Recognition of a DUF1508 domain-containing protein by an antibody Fv

Target, DUF1508 domain-containing protein: MSSRKYTIKTWYSYNVFGADEHYCVGLYRDGKHINTWSYSTFLSSSLAHRRAEKRIAALRHTYDATVE

Starting antibody: VH: EVKLLESGPGLVQPSQTLSLTCTVSGFSLTSYGVSWVRQPPGKGLEWIAAINRAGGTRYNSALKSRLSINRDTSKSQVFLKMNSLQTEDTAIYFCTRGTSDDPLDYWGPGTMVTVSS VL: DIQMTQSPPSLSASLGDKVTITCQASQDIHADLAWYQQKPGKAPRQLIRYATTLNLGTPSRFSGSGSGRDFSFSISNVASEDIASYYCLQFYNSETFGAGTKLEIK

Predicted structure:
Amino acid sequence: MSSRKYTIKTWYSYNVFGADEHYCVGLYRDGKHINTWSYSTFLSSSLAHRRAEKRIAALRHTYDATVE
Amino acid sequence: EVKLLESGPGLVQPSQTLSLTCTVSGFSLTSYGVSWVRQPPGKGLEWIAAINRAGGTRYNSALKSRLSINRDTSKSQVFLKMNSLQTEDTAIYFCTRGTSDDPLDYWGPGTMVTVSS
Amino acid sequence: DIQMTQSPPSLSASLGDKVTITCQASQDIHADLAWYQQKPGKAPRQLIRYATTLNLGTPSRFSGSGSGRDFSFSISNVASEDIASYYCLQFYNSETFGAGTKLEIK
């Protein structure tokens, strides 16, 4: 338990298919990637960020994770 | 049902221009982008061009001077043009769809293009 | 441009083996990596996206791990139907395939 630390990272992906990019939320355990969720900013950047914040809040609750 | 189908000339001569068509069904080109990926016989996959759902285009930098990608969203078609063909351009050409968070999720069966005198 | 270095170029396995394929990116791509299977004479099929997420229909004996620059793909309990070439794809900036790994069953 004390050696397990969950962290959350966010980033944008800038690949060939996005007119607007995707905002990504990654969960990491002791620096090891566990899972990623992505939210399209195509129609609304503010909606993507709100959905991402809901994900982040759930991860913080479930894993006691810290945002980097 | 999502489908992509490539069509093209099969055999072309060096220096000629390749024209390929990808006909899609089961999705809108205004909701998903399309990439072209080629594979020379016995070799690996090479991404060559894409057109995204907003109509923005991107090209493989090594091939960019010879490539043009366009679409007709009302006909559900994407077009690839490649000028100045060489024998090294002999490959199976695939079209495939994607979005920025799920790239290349559905593929066509590919069409063989042979560049030979 | 992002380079993807995939290893090994080929491998031979017995049925039931565990095999591991790696891809290394020339720069940090976070988790923006997918894995594809291409059976002989067929179009590629996406197995994994975001380094670790199995697509619907991908058997659980396939797995992916890694982030940043270093990624691994494993098949546990290799079966004859796994004879294929495997490719990683980075989709962080543009799209770049690894050179591929051909899996054969001996």
């Amino acid at each position: 338990m004390s050696s397990r630390k969950y962290t959350i990272k966010t980033w944008y992906s800038y690949n060939v298919f996005g007119a607007d990019e995707h905002y990504c939320v990654g969960l990491y355990r002791d620096g090891k990637h566990i899972n990623t969720w992505s939210y399209s900013t195509f129609l609304s950047s503010s909606l993507a960020h709100r959905r991402a914040e809901k994900r982040i809040a759930a991860l913080r609750h479930t894993y006691d994770a810290t945002v980097e | 049902e999502v489908k992509l189908l490539e069509s093209g000339p099969g055999l072309v001569q060096p220096s000629q221009t390749l024209s390929l068509t990808c006909t899609v069904s089961g999705f809108s080109l205004t909701s998903y982008g399309v990439s072209w990926v080629r594979q020379p016989p016995g070799k690996g996959l090479e991404w060559i061009a894409a057109i995204n759902r907003a109509g923005g285009t991107r090209y493989n930098s090594a091939l960019k001077s010879r490539l043009s990608i366009n679409r007709d969203t009302s006909k559900s078609q994407v077009f690839l043009k490649m000028n100045s063909l060489q024998t090294e351009d002999t490959a199976i050409y695939f079209c495939t769809r994607g979005t920025s968070d799920d790239p290349l999720d559905y593929w066509g069966p590919g069409t063989m293009v042979t560049v030979s005198s | 441009d992002i380079q993807m270095t995939q290893s090994p170029p080929s491998l031979s396995a017995s049925l039931g083996d565990k095999v591991t394929i790696t891809c290394q990116a020339s720069q940090d791509i976070h988790a923006d990596l997918a894995w594809y299977q291409q059976k002989p004479g067929k179009a590629p099929r996406q197995l994994i996206r975001y380094a670790t997420t199995l697509n619907l229909g991908t058997p659980s004996r396939f797995s992916g791990s890694g982030s940043g620059r270093d990624f691994s793909f494993s098949i546990s309990n290799v079966a004859s139907e796994d004879i294929a070439s495997y490719y990683c794809l980075q989709f962080y900036n543009s799209e770049t395939f690894g050179a591929g790994t051909k899996l054969e069953i001996k």

Numbering runs sequentially along each chain, and residues without a chain name belong to the target. The site combines strands carrying W11, S13, H22 and H33 to Y39 with loops carrying Y14 to D20, S40 and F42. Initially, the heavy chain covers the hydrophobic V16, F17 and F42, while the light chain lies against W11, H33 and their polar neighbours. All structures and binding effects here, however plausible, are computed rather than measured. Each mutant is built on the best design so far, called the parent.

1. Heavy-chain S100I+D102R with light-chain D32E. Predicted verdict: an improved binder, and the new parent. The isoleucine trades serine's hydrogen bond to H22 for packing that extends to S40, suggesting that this polar patch accepts nonpolar cover. The glutamate keeps the hydrogen bonds to W11 and S13, the arginine finds no lasting partner, and heavy-chain D101 releases H22 and its bond to S38.

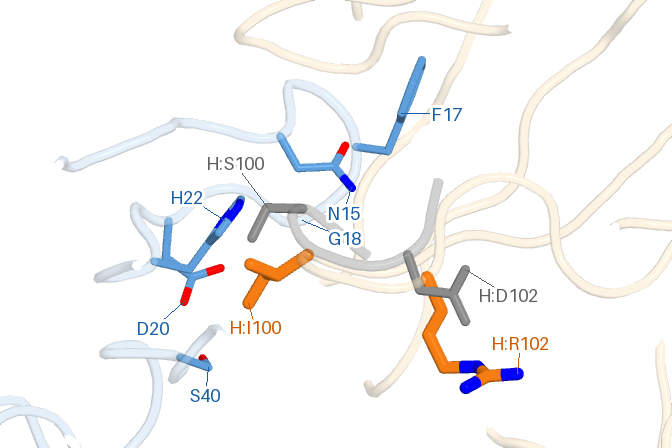
Heavy-chain S100I+D102R near N15, H22 and S40, with old side chains gray, new ones orange and target residues blue. Throughout, dashed lines are the polar contacts of just the one model drawn; a bond that most other predictions lack is treated as absent in the text.

2. Heavy-chain N52W+T99N with light-chain Y92L. Predicted effect: strongly unfavorable for binding. No reliable pose emerges. In the parent, heavy-chain N52 rests on F17 and light-chain Y92 on S13, so the tryptophan may crowd the loop while the leucine removes a useful ring.

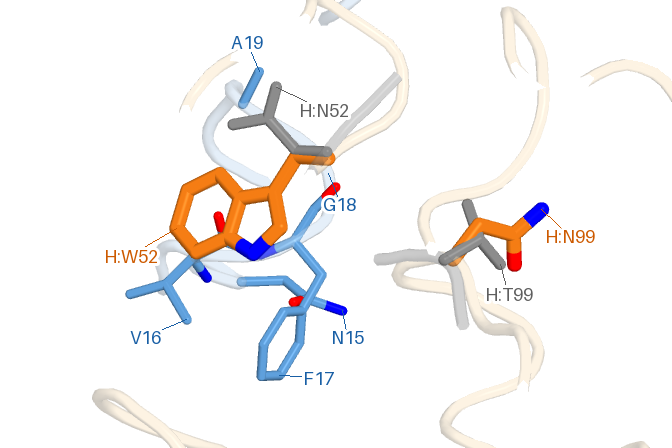
Heavy-chain N52W+T99N, overlaid on the parent's pose beside N15 and F17.

3. With heavy-chain S35F and light-chain H30L+T52F, the complex is expected to be far less stable. The mutant cannot be placed confidently. Phenylalanines replace small residues beside F17 and H33, possibly overfilling both spaces, and the histidine that lay against W11 is gone.

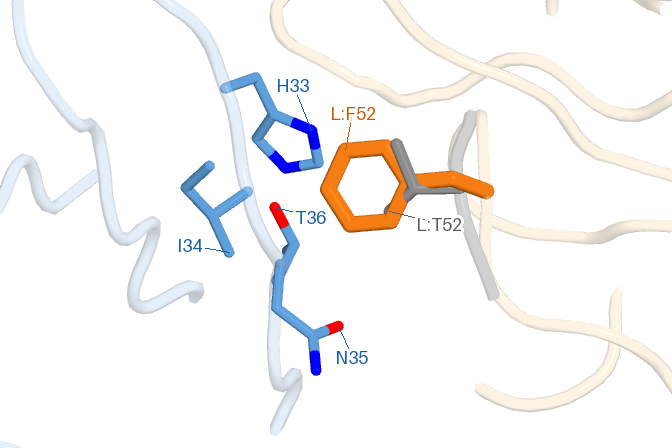
Light-chain T52F, overlaid on the parent's pose beside H33 and I34.

4. Against the target, heavy-chain G56I with light-chain T52S+T53I makes for a better predicted binder, which becomes the parent. Light-chain I53 packs against N35 where threonine formed a hydrogen bond, another exchange of polar for nonpolar contact that may help. The serine only grazes H33 and I34, and heavy-chain I56 makes no steady contact.

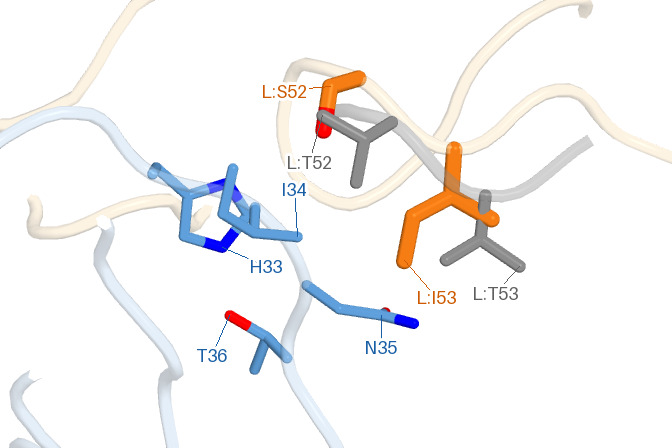
Light-chain T52S+T53I beside H33, I34 and N35.

5. Heavy-chain P103T with light-chain Y92P. Predicted verdict: a greatly impaired binder. The threonine loses proline's contact with F17, and the new proline scarcely reaches S13. Heavy-chain packing on V16, H22 and S40 also recedes, suggesting a disturbance that spreads beyond the swaps.

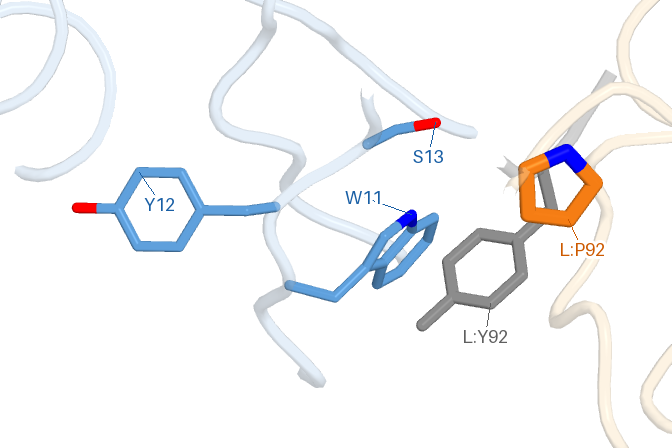
Light-chain Y92P beside W11, Y12 and S13.

6. Light-chain H30I+S52H+E95F. Computed effect: highly unfavorable for binding. The pose is uncertain, but phenylalanine cannot reproduce the glutamate's hydrogen bond to the V16 backbone. Removing a ring from W11 and adding one beside H33 may cost more.

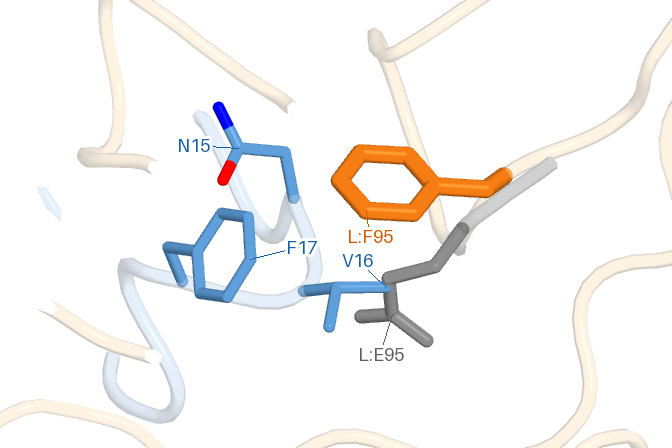
Light-chain E95F beside N15, V16 and F17.

7. If the binder acquires heavy-chain R53M+T57E, the complex is predicted to be more stable, and both swaps carry forward. The methionine gives up a salt bridge with D20 and a hydrogen bond to S40 but stays on F42, where heavy-chain N52 joins it. A flexible nonpolar chain may suit that ring better than a charge that is costly to strip of water. The glutamate makes no persistent contact.

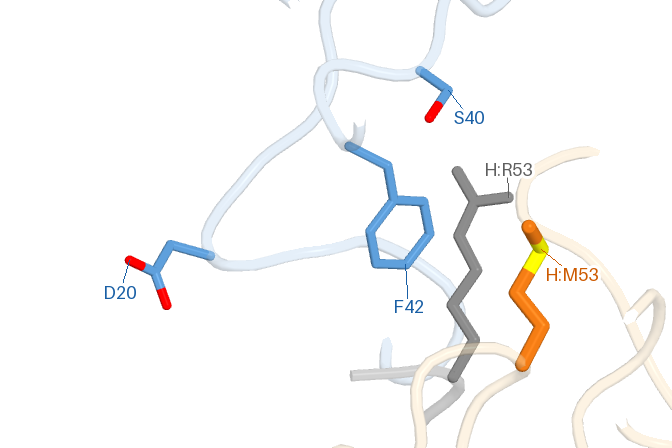
Heavy-chain R53M beside D20, S40 and F42.

8. Heavy-chain G98H with light-chain H30F+N93A makes for a much worse predicted binder. The new rings meet F17 and W11, but the alanine largely withdraws from Y14. Heavy-chain A50 leaves V16, and heavy-chain N52 and M53 leave F42, perhaps because bulk beside F17 shifts the fit.

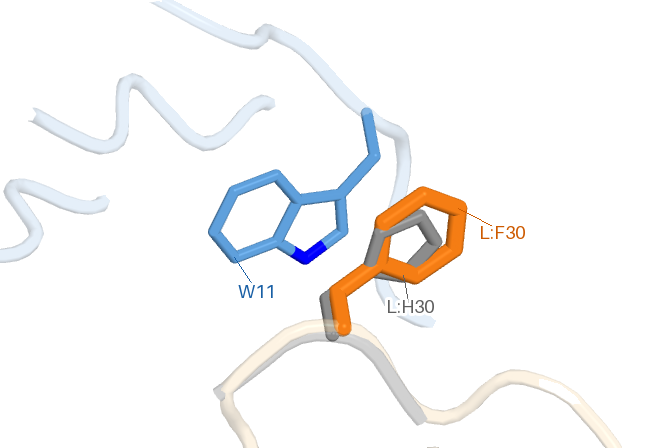
Light-chain H30F beside W11.

9. Heavy-chain G33R+A54L+G98D. Modelled verdict: a severely impaired binder. The arginine bonds to N15 and pairs with D20, and the leucine reaches A19. However, heavy-chain W47 and A50 lose V16, and heavy-chain N52 loses the G18 backbone. Filling the glycine positions beside F17 may displace this loop.

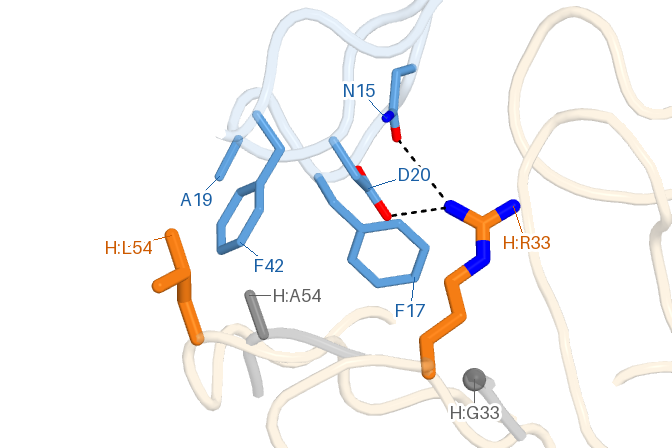
Heavy-chain G33R+A54L among N15, F17, A19, D20 and F42.

10. Heavy-chain P103A+L104I with light-chain F91L. Predicted effect: unfavorable for binding. Both heavy-chain positions lose F17. The new leucine reaches that ring but apparently cannot compensate, which suggests that shape matters here as well as hydrophobicity.

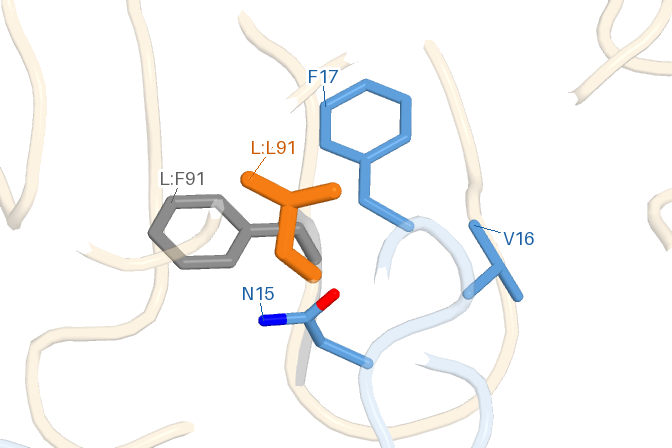
Light-chain F91L beside N15, V16 and F17.

11. Given heavy-chain P103D and light-chain H30D+F91I, the complex is expected to be much less stable. No dependable arrangement is found. The aspartates replace residues that lay against F17 and W11, and aromatic faces probably offer little compensation for burying negative charge.

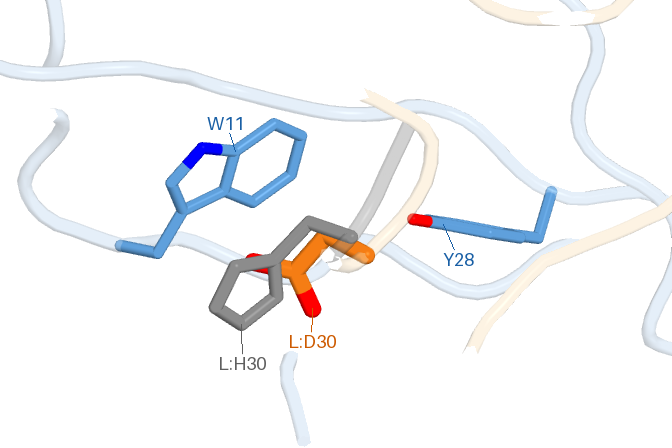
Light-chain H30D, overlaid on the parent's pose beside W11 and Y28.

12. Heavy-chain V34Y+T99F with light-chain Y50T makes for a far worse predicted binder. The threonine keeps a backbone hydrogen bond to H33 but seems too short to reach T36 and S38 as tyrosine does. Neither new ring gains real packing, and heavy-chain contacts with F42 are lost.

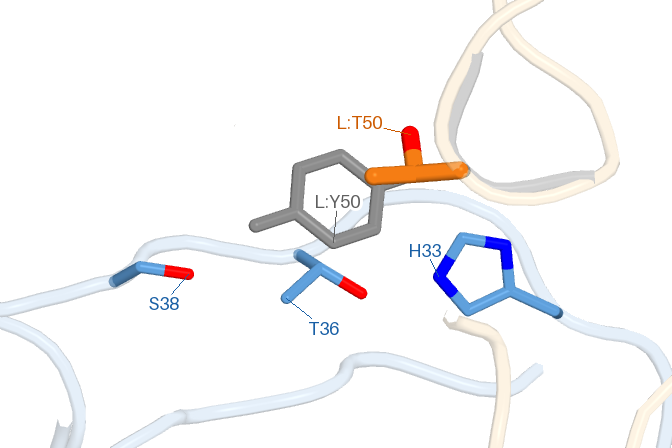
Light-chain Y50T beside H33, T36 and S38.

13. Light-chain E32T+Y92F+N93D. Computed verdict: a greatly impaired binder. The phenylalanine preserves most of tyrosine's contacts, but the shorter threonine drops the hydrogen bonds to W11 and S13, a plausible source of harm. Packing on Y14, F17 and F42 also thins, despite new hydrogen bonds elsewhere.

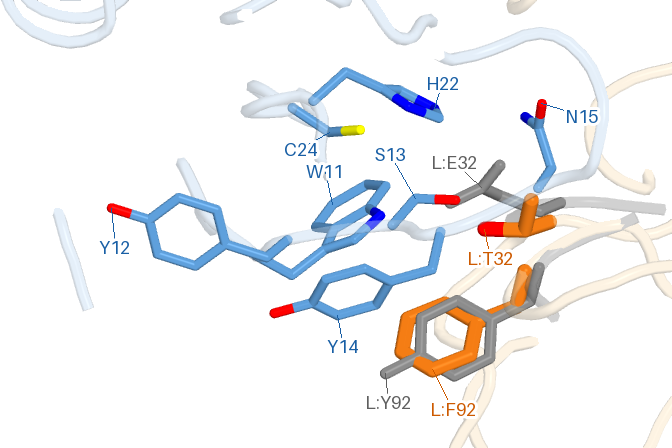
Light-chain E32T+Y92F among W11, S13, Y14 and N15.

14. Heavy-chain T99G with light-chain I53L+F91H. Predicted effect: unfavorable for binding. The leucine still covers N35 and the histidine adds hydrogen bonds to N15, so local contacts do not explain the decline. Farther away, heavy-chain N52 and M53 slip off F42.

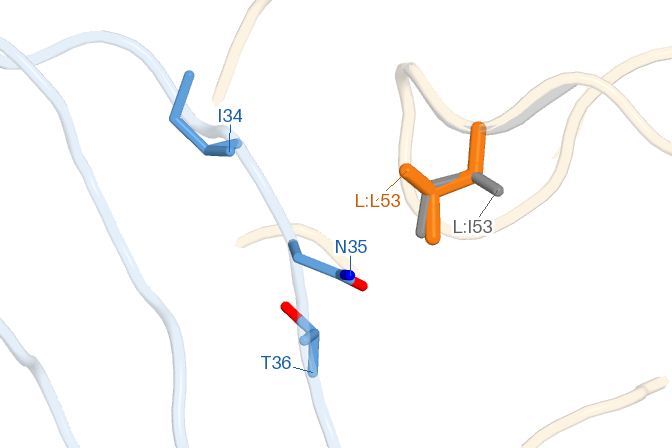
Light-chain I53L beside I34, N35 and T36.

15. With heavy-chain I56L and light-chain I53F, the modelled complex is far less stable. The leucine stays peripheral, while the phenylalanine merely brushes N35, perhaps fitting this strand less well than compact isoleucine. Light-chain E32 loses its bond to W11, and heavy-chain P103 leaves F17.

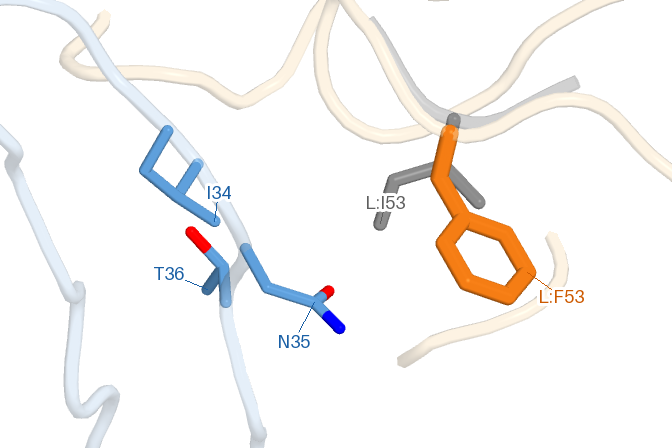
Light-chain I53F beside I34, N35 and T36.

16. Heavy-chain G98S+L104I with light-chain I53T makes for a much worse predicted binder. The serine meets F17 as heavy-chain I104 retreats from it. The restored threonine hardly contacts N35, consistent with a preference for isoleucine there, although the accompanying swaps prevent a firm attribution.

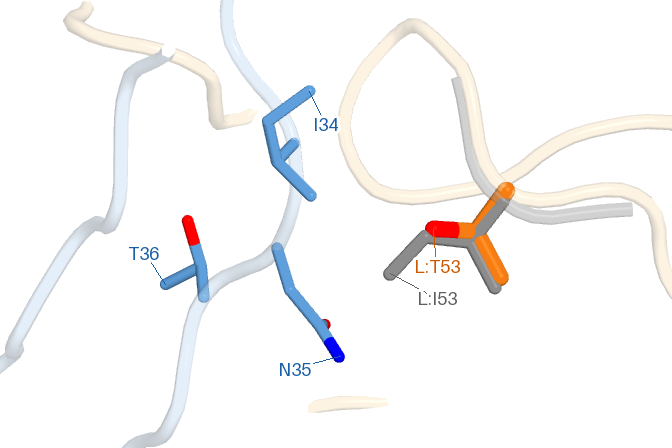
Light-chain I53T beside I34, N35 and T36.

The best design is mutant 7, predicted to bind far better than the starting antibody. It carries heavy-chain R53M+G56I+T57E+S100I+D102R and light-chain D32E+T52S+T53I.

Final antibody: VH: EVKLLESGPGLVQPSQTLSLTCTVSGFSLTSYGVSWVRQPPGKGLEWIAAINMAGIERYNSALKSRLSINRDTSKSQVFLKMNSLQTEDTAIYFCTRGTIDRPLDYWGPGTMVTVSS VL: DIQMTQSPPSLSASLGDKVTITCQASQDIHAELAWYQQKPGKAPRQLIRYASILNLGTPSRFSGSGSGRDFSFSISNVASEDIASYYCLQFYNSETFGAGTKLEIK

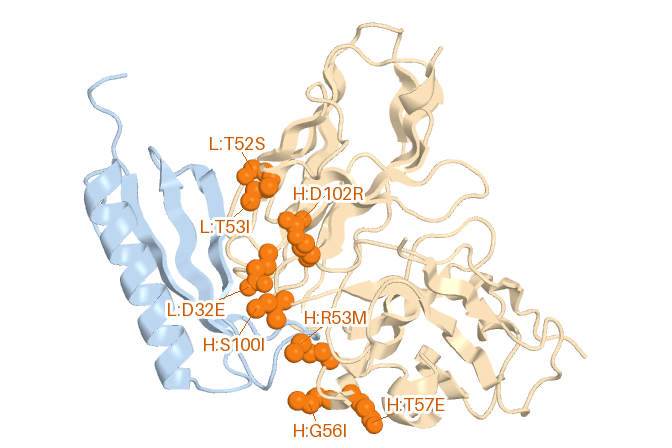
The final complex, with the target pale blue, the binder pale orange and side chains that differ from the start as orange spheres.

The predictions favor a snug, largely nonpolar cradle for the target's loops: heavy-chain W47 and A50 on V16, heavy-chain P103 and L104 on F17, and heavy-chain N52, M53 and A54 on F42. Along the strands, they favor isoleucine at heavy-chain 100 and light-chain 53, with a small residue at light-chain 52. The retained polar anchors are light-chain E32 for W11 and S13, light-chain Y50 for S38, and heavy-chain R58 and light-chain Y92 for the loop backbone. Light-chain H30 stays against W11.

The predictions disfavor enlarging the glycines beside F17, placing carboxylates at heavy-chain 103 or light-chain 30, shortening the anchors, and gaining hydrogen bonds at the expense of packing on V16 or F42. Because every mutant combines swaps, these preferences for individual positions remain inferences.